# Fitting an antibody to a charged face of glutaredoxin

This site on a Pseudomonadota glutaredoxin mixes arginines and acidic residues with nonpolar side chains, spread over helices, strands and loops. A binder must cover the nonpolar surface while compensating any charged group it strips of water.

Target sequence: MPPLTLYQRDDCHLCDQAVEVLAQTRAGDFESVFIDEDAALEAAYGERVPVLRDALGRELDWPFDRTCVRAWLDAVES

Starting antibody Fv: VH: EVQLVQSGAEVKKPGESLKISCKGSGYTFTNQLIGWVRQMPGKGLEWMGIIAMGKNFIRYSPSFQGQVTISADKSITTAYLQWSSLKASDTAMYYCARDARKQPYLYWGQGTLVTVSS VL: DIVMTQTPLSSPVTLGQPASISCRSSQSLVDEDGVKYLSWLQQRPGQPPRLLIYDASKRVSGVPDRFSGSGAGTDFTLKISRVEAEDVGVYYCMQSFTLTDTFGGGTKVEIK

The predicted pose of the binder on its target:
């Protein structure tokens, strides 16, 4: 099961930047969820994308960089 | 325990194709990046590129971009390194290694020796 | 790409004596939180590389405490306080600050 989900939308430059940040953090594999066709996801995330969510339900809103993601991931691992 | 097991040694001729594999085991493997490293005979280590097992991300060294293809099959926890047309200069040892956020390249495969000669 | 320059190329050492290996990067490997994206690898003859040190100074579990790493910015050092026969091999520094990782040229440690 993927430990991370990235909520995003099609044709989204900020979402592309978020993918680069995740790769730079070496966060590993993540599930991409596109909100474009889902009214509930649009309501929850439409003004917020890109958003990271972990298996524990914690969310990290944009903007985030490598150090922000690392700190966020470390908060539950230690 | 995490292990990376590579496919066996290869003896090939120039112009032939080749695909070598790196199979991981251990349930943390799916959150990891697999890197490929070349070591030419008597030479140092050269980073070739990296892939996330879900194929969300692939990055090549500029020296290897367009020269090789890195791919993965997450369902069998296997990463691949592939040439469409081998050259004699591709003769080398090829390692895979697990990159990780906290301990980069903690785990290495045993290596695959590729020999390309007429 | 970040260029990693390693010295010396060869370090013949009397058994039980210290060894010191230097690594210099073409740009800083330290982020704003102080994380140092510098690792040291050991490759014994005929073996795959092995991670010794990460975050410039942190030893991997099972690595003897005679191995120590230090440094910041662009200058990093690996020291072996008392070289043993099992320490023979080639040592590489490696940066992971960018996604295009790069290695130093290697330092051969051998017993003279």
């Amino acid at each position: 099961m993927p430990p991370l989900t990235l909520y995003q939308r099609d044709d989204c430059h900020l979402c592309d930047q978020a993918v680069e940040v995740l790769a730079q953090t070496r966060a590993g594999d993540f599930e991409s969820v596109f909100i474009d066709e889902d009214a509930a996801l649009e309501a929850a995330y439409g003004e917020r994308v890109p958003v990271l969510r972990d298996a524990l339900g914690r969310e990290l809103d944009w903007p985030f960089d490598r150090t922000c993601v690392r700190a966020w991931l470390d908060a539950v691992e230690s | 325990e995490v292990q990376l097991v590579q496919s066996g040694a290869e003896v090939k001729k120039p112009g032939e194709s080749l695909k070598i594999s790196c199979k991981g085991s251990g349930y943390t493997f799916t959150n990891q990046l697999i890197g490929w490293v070349r070591q030419m005979p008597g030479k140092g280590l050269e980073w070739m590129g990296i892939i996330a097992m879900g194929k969300n991300f692939i990055r090549y060294s500029p020296s290897f971009q367009g020269q090789v293809t890195i791919s993965a099959d997450k369902s069998i926890t296997t990463a691949y390194l592939q040439w469409s047309s081998l050259k004699a200069s591709d003769t080398a040892m090829y390692y895979c290694a697990r990159d990780a956020r906290k301990q980069p390249y903690l785990y290495w495969g045993q290596g695959t020796l590729v020999t390309v000669s007429s | 790409d970040i260029v990693m320059t390693q010295t010396p190329l060869s370090s013949p050492v009397t058994l039980g004596q210290p060894a010191s290996i230097s690594c210099r990067s073409s740009q800083s490997l330290v982020d704003e939180d102080g994380v140092k994206y510098l690792s040291w690898l050991q490759q014994r003859p005929g073996q795959p590389p092995r991670l010794l040190i990460y975050d410039a100074s942190k030893r991997v579990s099972g690595v003897p405490d005679r191995f120590s790493g230090s440094g910041a910015g662009t200058d990093f050092t690996l020291k072996i306080s008392r070289v043993e026969a099992e320490d023979v091999g080639v040592y590489y520094c490696m940066q992971s600050f960018t996604l295009t990782d790069t290695f130093g040229g290697g330092t051969k440690v051998e017993i003279k």

All structures and binding outcomes here come from computational prediction, not measurement. Numbering runs sequentially along each chain. Each variant is built on, and compared with, the best design so far, called the template.

In the starting model, heavy-chain D99 and light-chain D101 form salt bridges with target R26. CDR-H2 meets target E20, A23 and F30, while CDR-L1 lies against target R66, T67 and R70.

## Heavy-chain F29Y

Q: What does adding a hydroxyl to this CDR-H1 ring do?

A: F29Y is predicted to improve binding, and this variant becomes the template. Neither ring contacts the target consistently, so the effect is probably indirect. The antibody shifts, and heavy-chain K55 gains a hydrogen bond to target Q8 and a salt bridge to target D16, while light-chain D33's neighbor D31 loses its bridge to target R70.

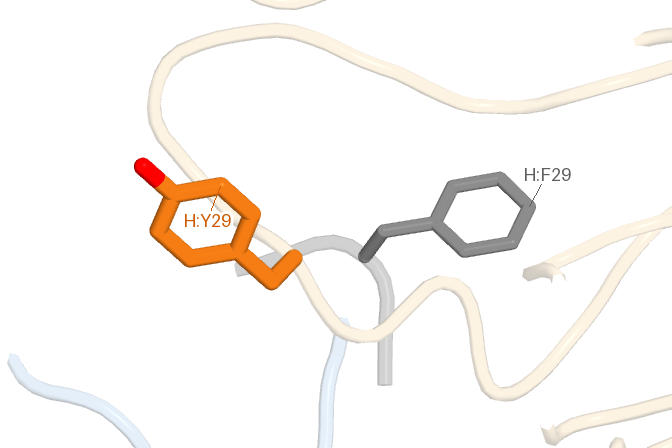
Heavy-chain F29Y, with the old binder overlaid on the new pose, has the old side chain gray and the new one orange; target residues, blue in close-ups, are too distant to appear. Dashes in these pictures mark polar contacts in a single prediction; the discussion ignores those that don't recur across predictions.

## Light-chain F97Y

Q: How does the same mutation fare in CDR-L3?

A: F97Y is predicted to be neutral, so the template stays. Both residues hydrogen-bond to target R66 through their backbone, an interaction that needs no ring hydroxyl.

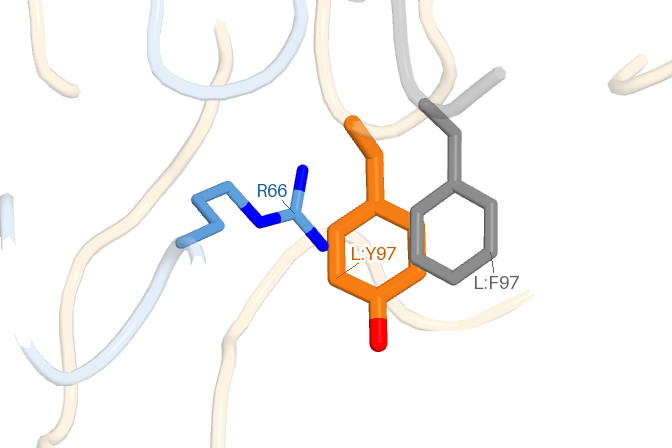
Light-chain F97Y is shown beside target R66.

## Heavy-chain K55P

Q: What happens when proline replaces this CDR-H2 lysine?

A: K55P leaves predicted binding about the same and is not kept. Lysine bonds to target Q8 and D16 and rests against target V19, whereas proline retains only the V19 contact. The polar bonds may bring little net gain, or a new contact between heavy-chain N31 and target E31 may compensate.

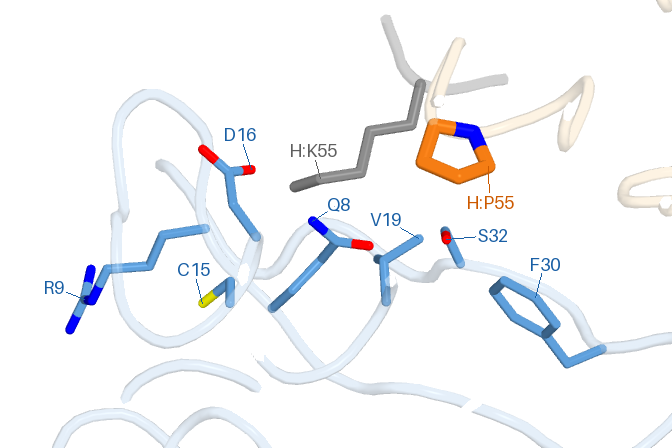
Heavy-chain K55P is shown among target residues including Q8, D16, V19 and F30.

## Heavy-chain R98P

Q: And what of proline at the base of CDR-H3?

A: With R98P the modelled interaction is about as strong, and the template is unchanged. The salt bridge to target D29 disappears, and proline finds no lasting partner. The antibody repositions, however, bringing heavy-chain N31 into a backbone hydrogen bond with target D29 and heavy-chain L33 against target R26 and G28, which may offset the loss.

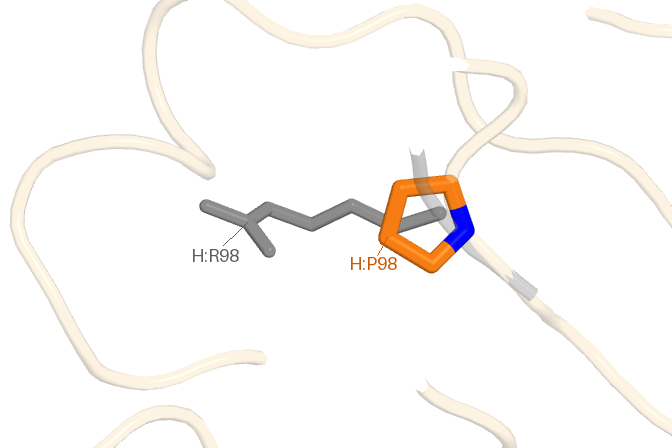
Heavy-chain R98P is shown with the old binder overlaid on the new pose and no target residue near enough to draw.

## Heavy-chain P104D

Q: How does an acidic side chain do at this CDR-H3 position?

A: P104D is predicted to destabilize the complex and is dropped. Aspartate keeps proline's contact with target R26 and adds a salt bridge, but heavy-chain R101 loses its bridge to target E77. Dehydrating the carboxylate, or losing proline's rigidity, may cost more than the new pairing returns.

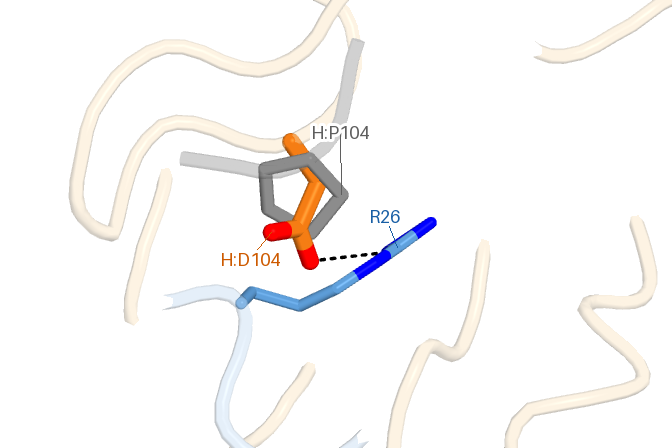
Heavy-chain P104D is shown beside target R26.

## Light-chain V35A and F97M

Q: What follows from a smaller CDR-L1 residue and a flexible one in CDR-L3?

A: Together, V35A and F97M are predicted to be neutral, and neither is retained. Alanine only grazes target R70, which valine lay against, while methionine preserves the backbone hydrogen bond to target R66. Neither original side chain appears essential.

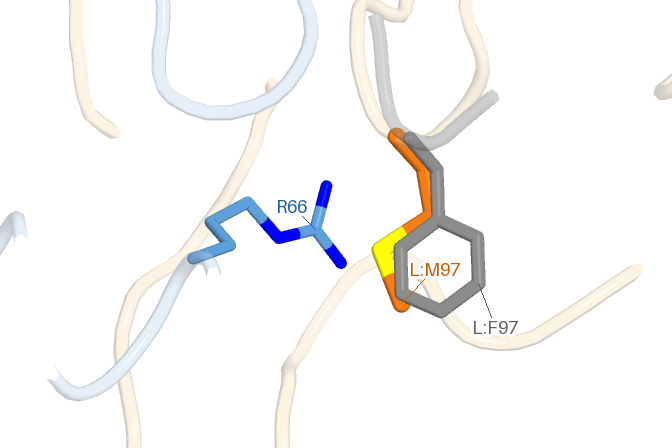
Light-chain F97M is shown beside target R66.

## Heavy-chain T30H and light-chain F97D

Q: What about histidine in CDR-H1 with aspartate in CDR-L3?

A: The T30H and F97D variant is predicted to bind more weakly, so the template stands. Aspartate keeps the backbone bond to target R66 and adds a salt bridge. Threonine brushes target F30 and E31, and histidine only F30. These contacts do not explain the decline, and either mutation could be responsible.

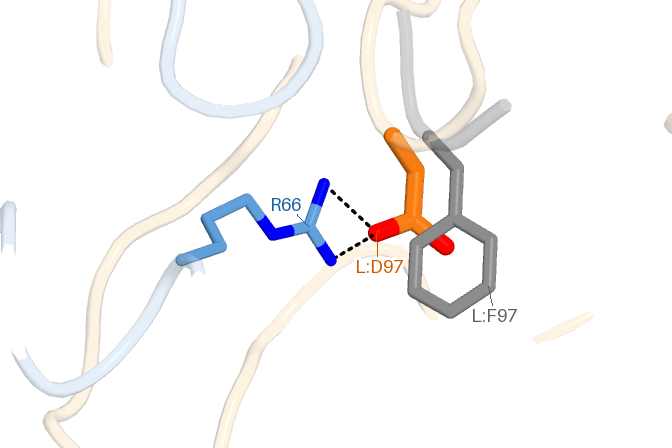
Light-chain F97D is shown beside target R66.

## Light-chain D33Y and V35Q

Q: How does CDR-L1 respond to larger, uncharged polar residues?

A: D33Y with V35Q makes little difference to predicted binding and is set aside. Tyrosine sits against target T67 as aspartate does, and glutamine adds a hydrogen bond to valine's contact with target R70. That bond may merely replace one with water.

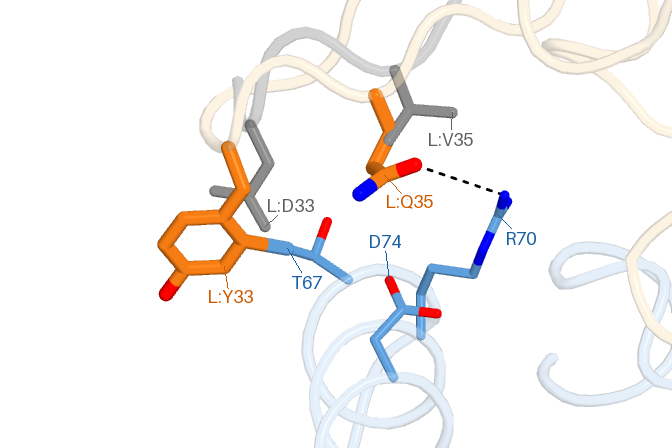
Light-chain D33Y and V35Q are shown with target T67, R70 and D74.

## Heavy-chain F57Y and light-chain D33K

Q: What comes of a hydroxyl in CDR-H2 and a charge reversal in CDR-L1?

A: F57Y and D33K together are predicted to stabilize the complex, and both enter the template. Tyrosine keeps phenylalanine's contact with target V19 but not E20, and lysine takes aspartate's place against target T67. Elsewhere, heavy-chain T30 reaches target P3, heavy-chain N31 hydrogen-bonds to the backbone of target F30, and heavy-chain K102 meets target L73. These adjustments may explain the gain, which cannot be assigned to either mutation alone.

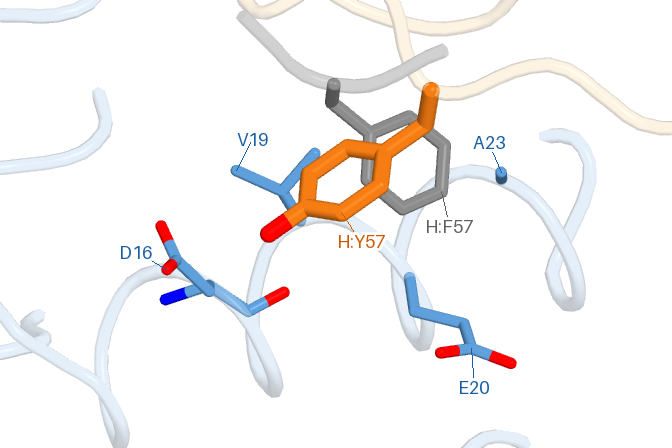
Heavy-chain F57Y is shown with target D16, V19, E20 and A23.

## Light-chain S96D

Q: What does a CDR-L3 carboxylate do near the target's arginines?

A: S96D is predicted to impair binding and is discarded. Serine only skims target Q24, R26 and R66, whereas aspartate forms a salt bridge with R26 and a backbone hydrogen bond to R66. Since R26 already has acidic partners, another may not repay the cost of shedding its water.

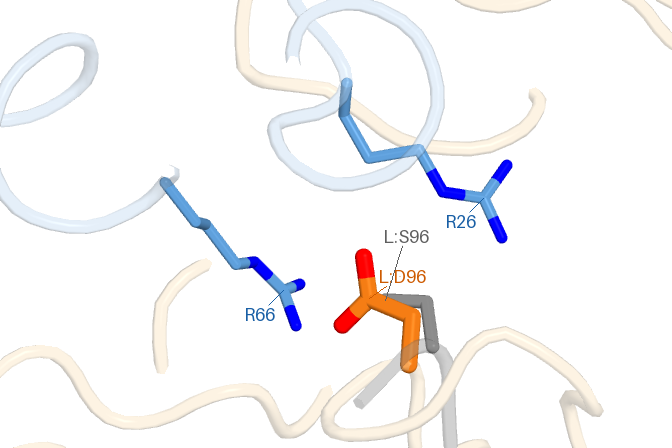
Light-chain S96D is shown with target R26 and R66.

## Heavy-chain A100W

Q: What if a small CDR-H3 residue becomes a bulky aromatic?

A: The modelled interaction gets weaker with A100W, so alanine stays. Alanine lightly touches target R26 and G28, and tryptophan makes only glancing contacts from target R26 to D29. Neighboring heavy-chain R101 loses its packing against target L4 and A27, suggesting that the ring disturbs the loop without finding a pocket.

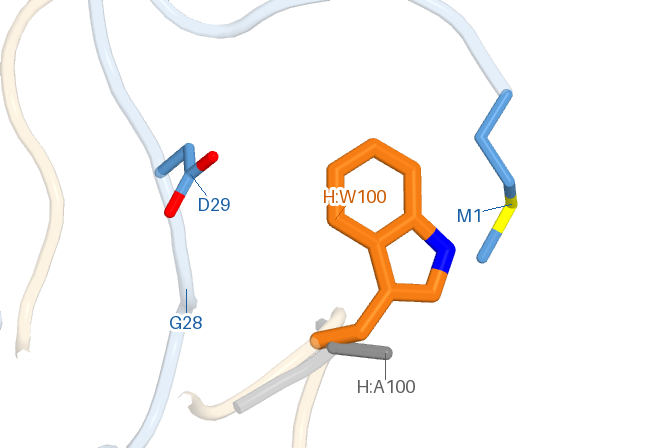
Heavy-chain A100W is shown with target M1, G28 and D29.

## Heavy-chain T30F and light-chain D55S

Q: How does a ring in CDR-H1 combine with removing a charge from CDR-L2?

A: T30F with D55S is predicted to be deleterious, and the template is retained. Threonine lies against target P3, D29 and F30, but phenylalanine scarcely reaches F30. Serine gives up aspartate's salt bridge to target R70. Either loss could account for the result.

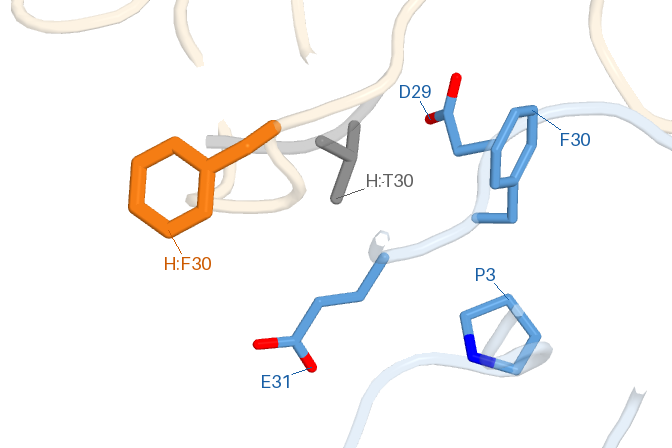
Heavy-chain T30F is shown with target P3, D29, F30 and E31.

## Heavy-chain A52V and Y57F

Q: What happens when CDR-H2 becomes more hydrophobic?

A: With A52V and Y57F, the antibody is predicted to bind far more tightly and becomes the template. Valine reaches target F30, where alanine had no stable contact. The restored phenylalanine covers target V19, E20 and A23, while tyrosine met only V19. Fuller coverage of this largely nonpolar patch plausibly explains the gain, though each mutation's share is unknown.

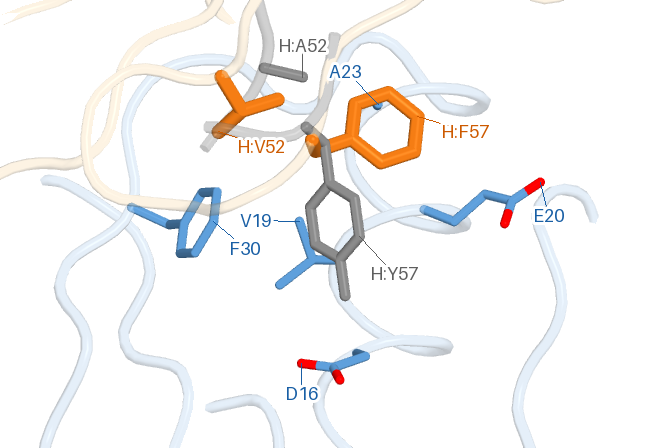
Heavy-chain A52V and Y57F are shown with target D16, V19, E20, A23 and F30.

## Heavy-chain V52L and Q103D

Q: What about a longer CDR-H2 side chain alongside a new acid in CDR-H3?

A: V52L and Q103D are predicted to impair binding severely, and both are rejected. Leucine keeps valine's contact with target F30 and adds G28, while aspartate loses glutamine's faint contact with target R26. Heavy-chain N31 also loses its backbone pairing with target F30. Leucine may crowd that region, but the added charge could equally be at fault.

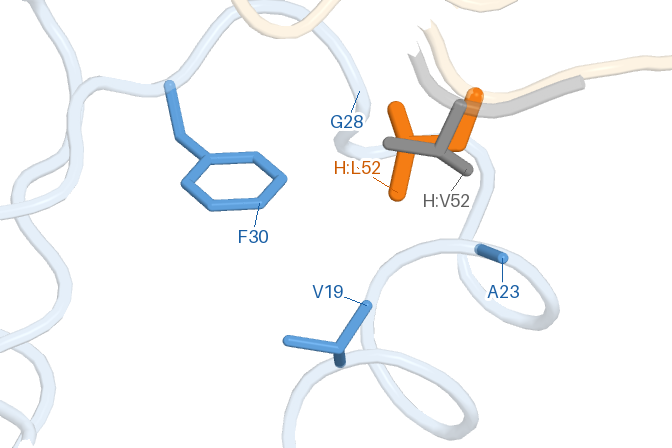
Heavy-chain V52L is shown with target V19, A23, G28 and F30.

## Heavy-chain D99W

Q: What results from exchanging a CDR-H3 acid for tryptophan?

A: D99W is predicted to destabilize the complex and is not adopted. Tryptophan lies against target A23 and R26, but aspartate's salt bridge to R26 is gone, as is the hydrogen bond from heavy-chain Y105. Packing seems a poor substitute for these polar partners.

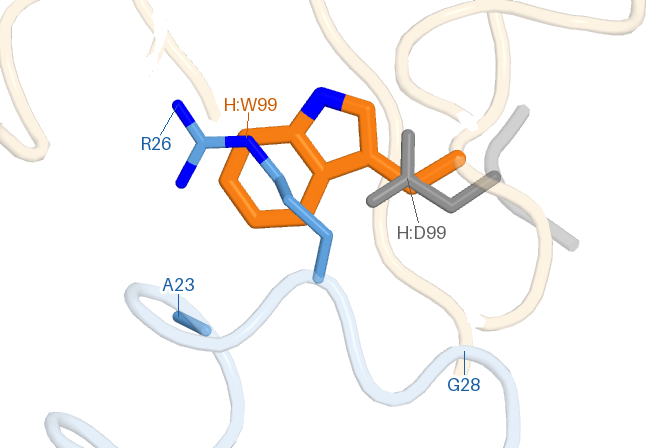
Heavy-chain D99W is shown with target A23, R26 and G28.

## What this target wants from a binder

The best design carries heavy-chain F29Y and A52V and light-chain D33K, with heavy-chain F57 restored. It is predicted to bind far more tightly than the starting antibody.

Final sequence: VH: EVQLVQSGAEVKKPGESLKISCKGSGYTYTNQLIGWVRQMPGKGLEWMGIIVMGKNFIRYSPSFQGQVTISADKSITTAYLQWSSLKASDTAMYYCARDARKQPYLYWGQGTLVTVSS VL: DIVMTQTPLSSPVTLGQPASISCRSSQSLVDEKGVKYLSWLQQRPGQPPRLLIYDASKRVSGVPDRFSGSGAGTDFTLKISRVEAEDVGVYYCMQSFTLTDTFGGGTKVEIK

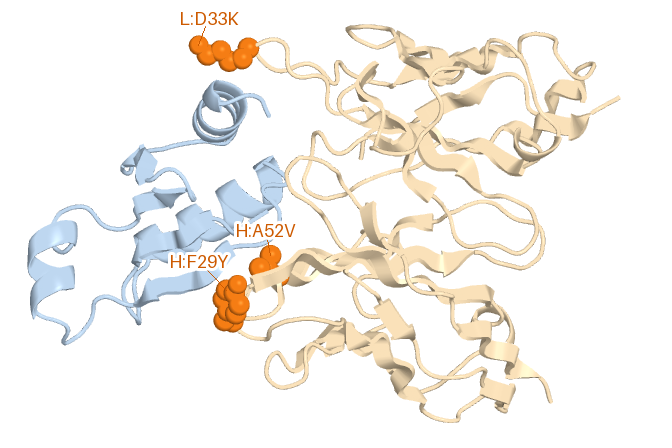
The final complex is shown with the target pale blue, the binder pale orange and side chains that differ from the start as orange spheres.

The predictions favor nonpolar cover for target V19, A23 and F30, supplied by heavy-chain V52 and F57. Nearby, they favor tyrosine at heavy-chain position 29 and retaining heavy-chain T30 and N31, the latter pairing with the backbone of target F30.

Among the charges, the favored arrangement gives target R26 salt bridges from heavy-chain D99 and light-chain D101, and pairs target R70 with light-chain D55. Light-chain position 97 bonds through its backbone and appears to accept phenylalanine, tyrosine or methionine.

The models argue against extra acids around target R26, as at heavy-chain 104 or light-chain 96, and against tryptophan at heavy-chain 99 or 100. Larger residues at heavy-chain 30 and leucine at heavy-chain 52 are also suspect, though seen only in paired mutations. Overall, the predictions favor snug nonpolar packing, with target R26 keeping the salt bridges it already has.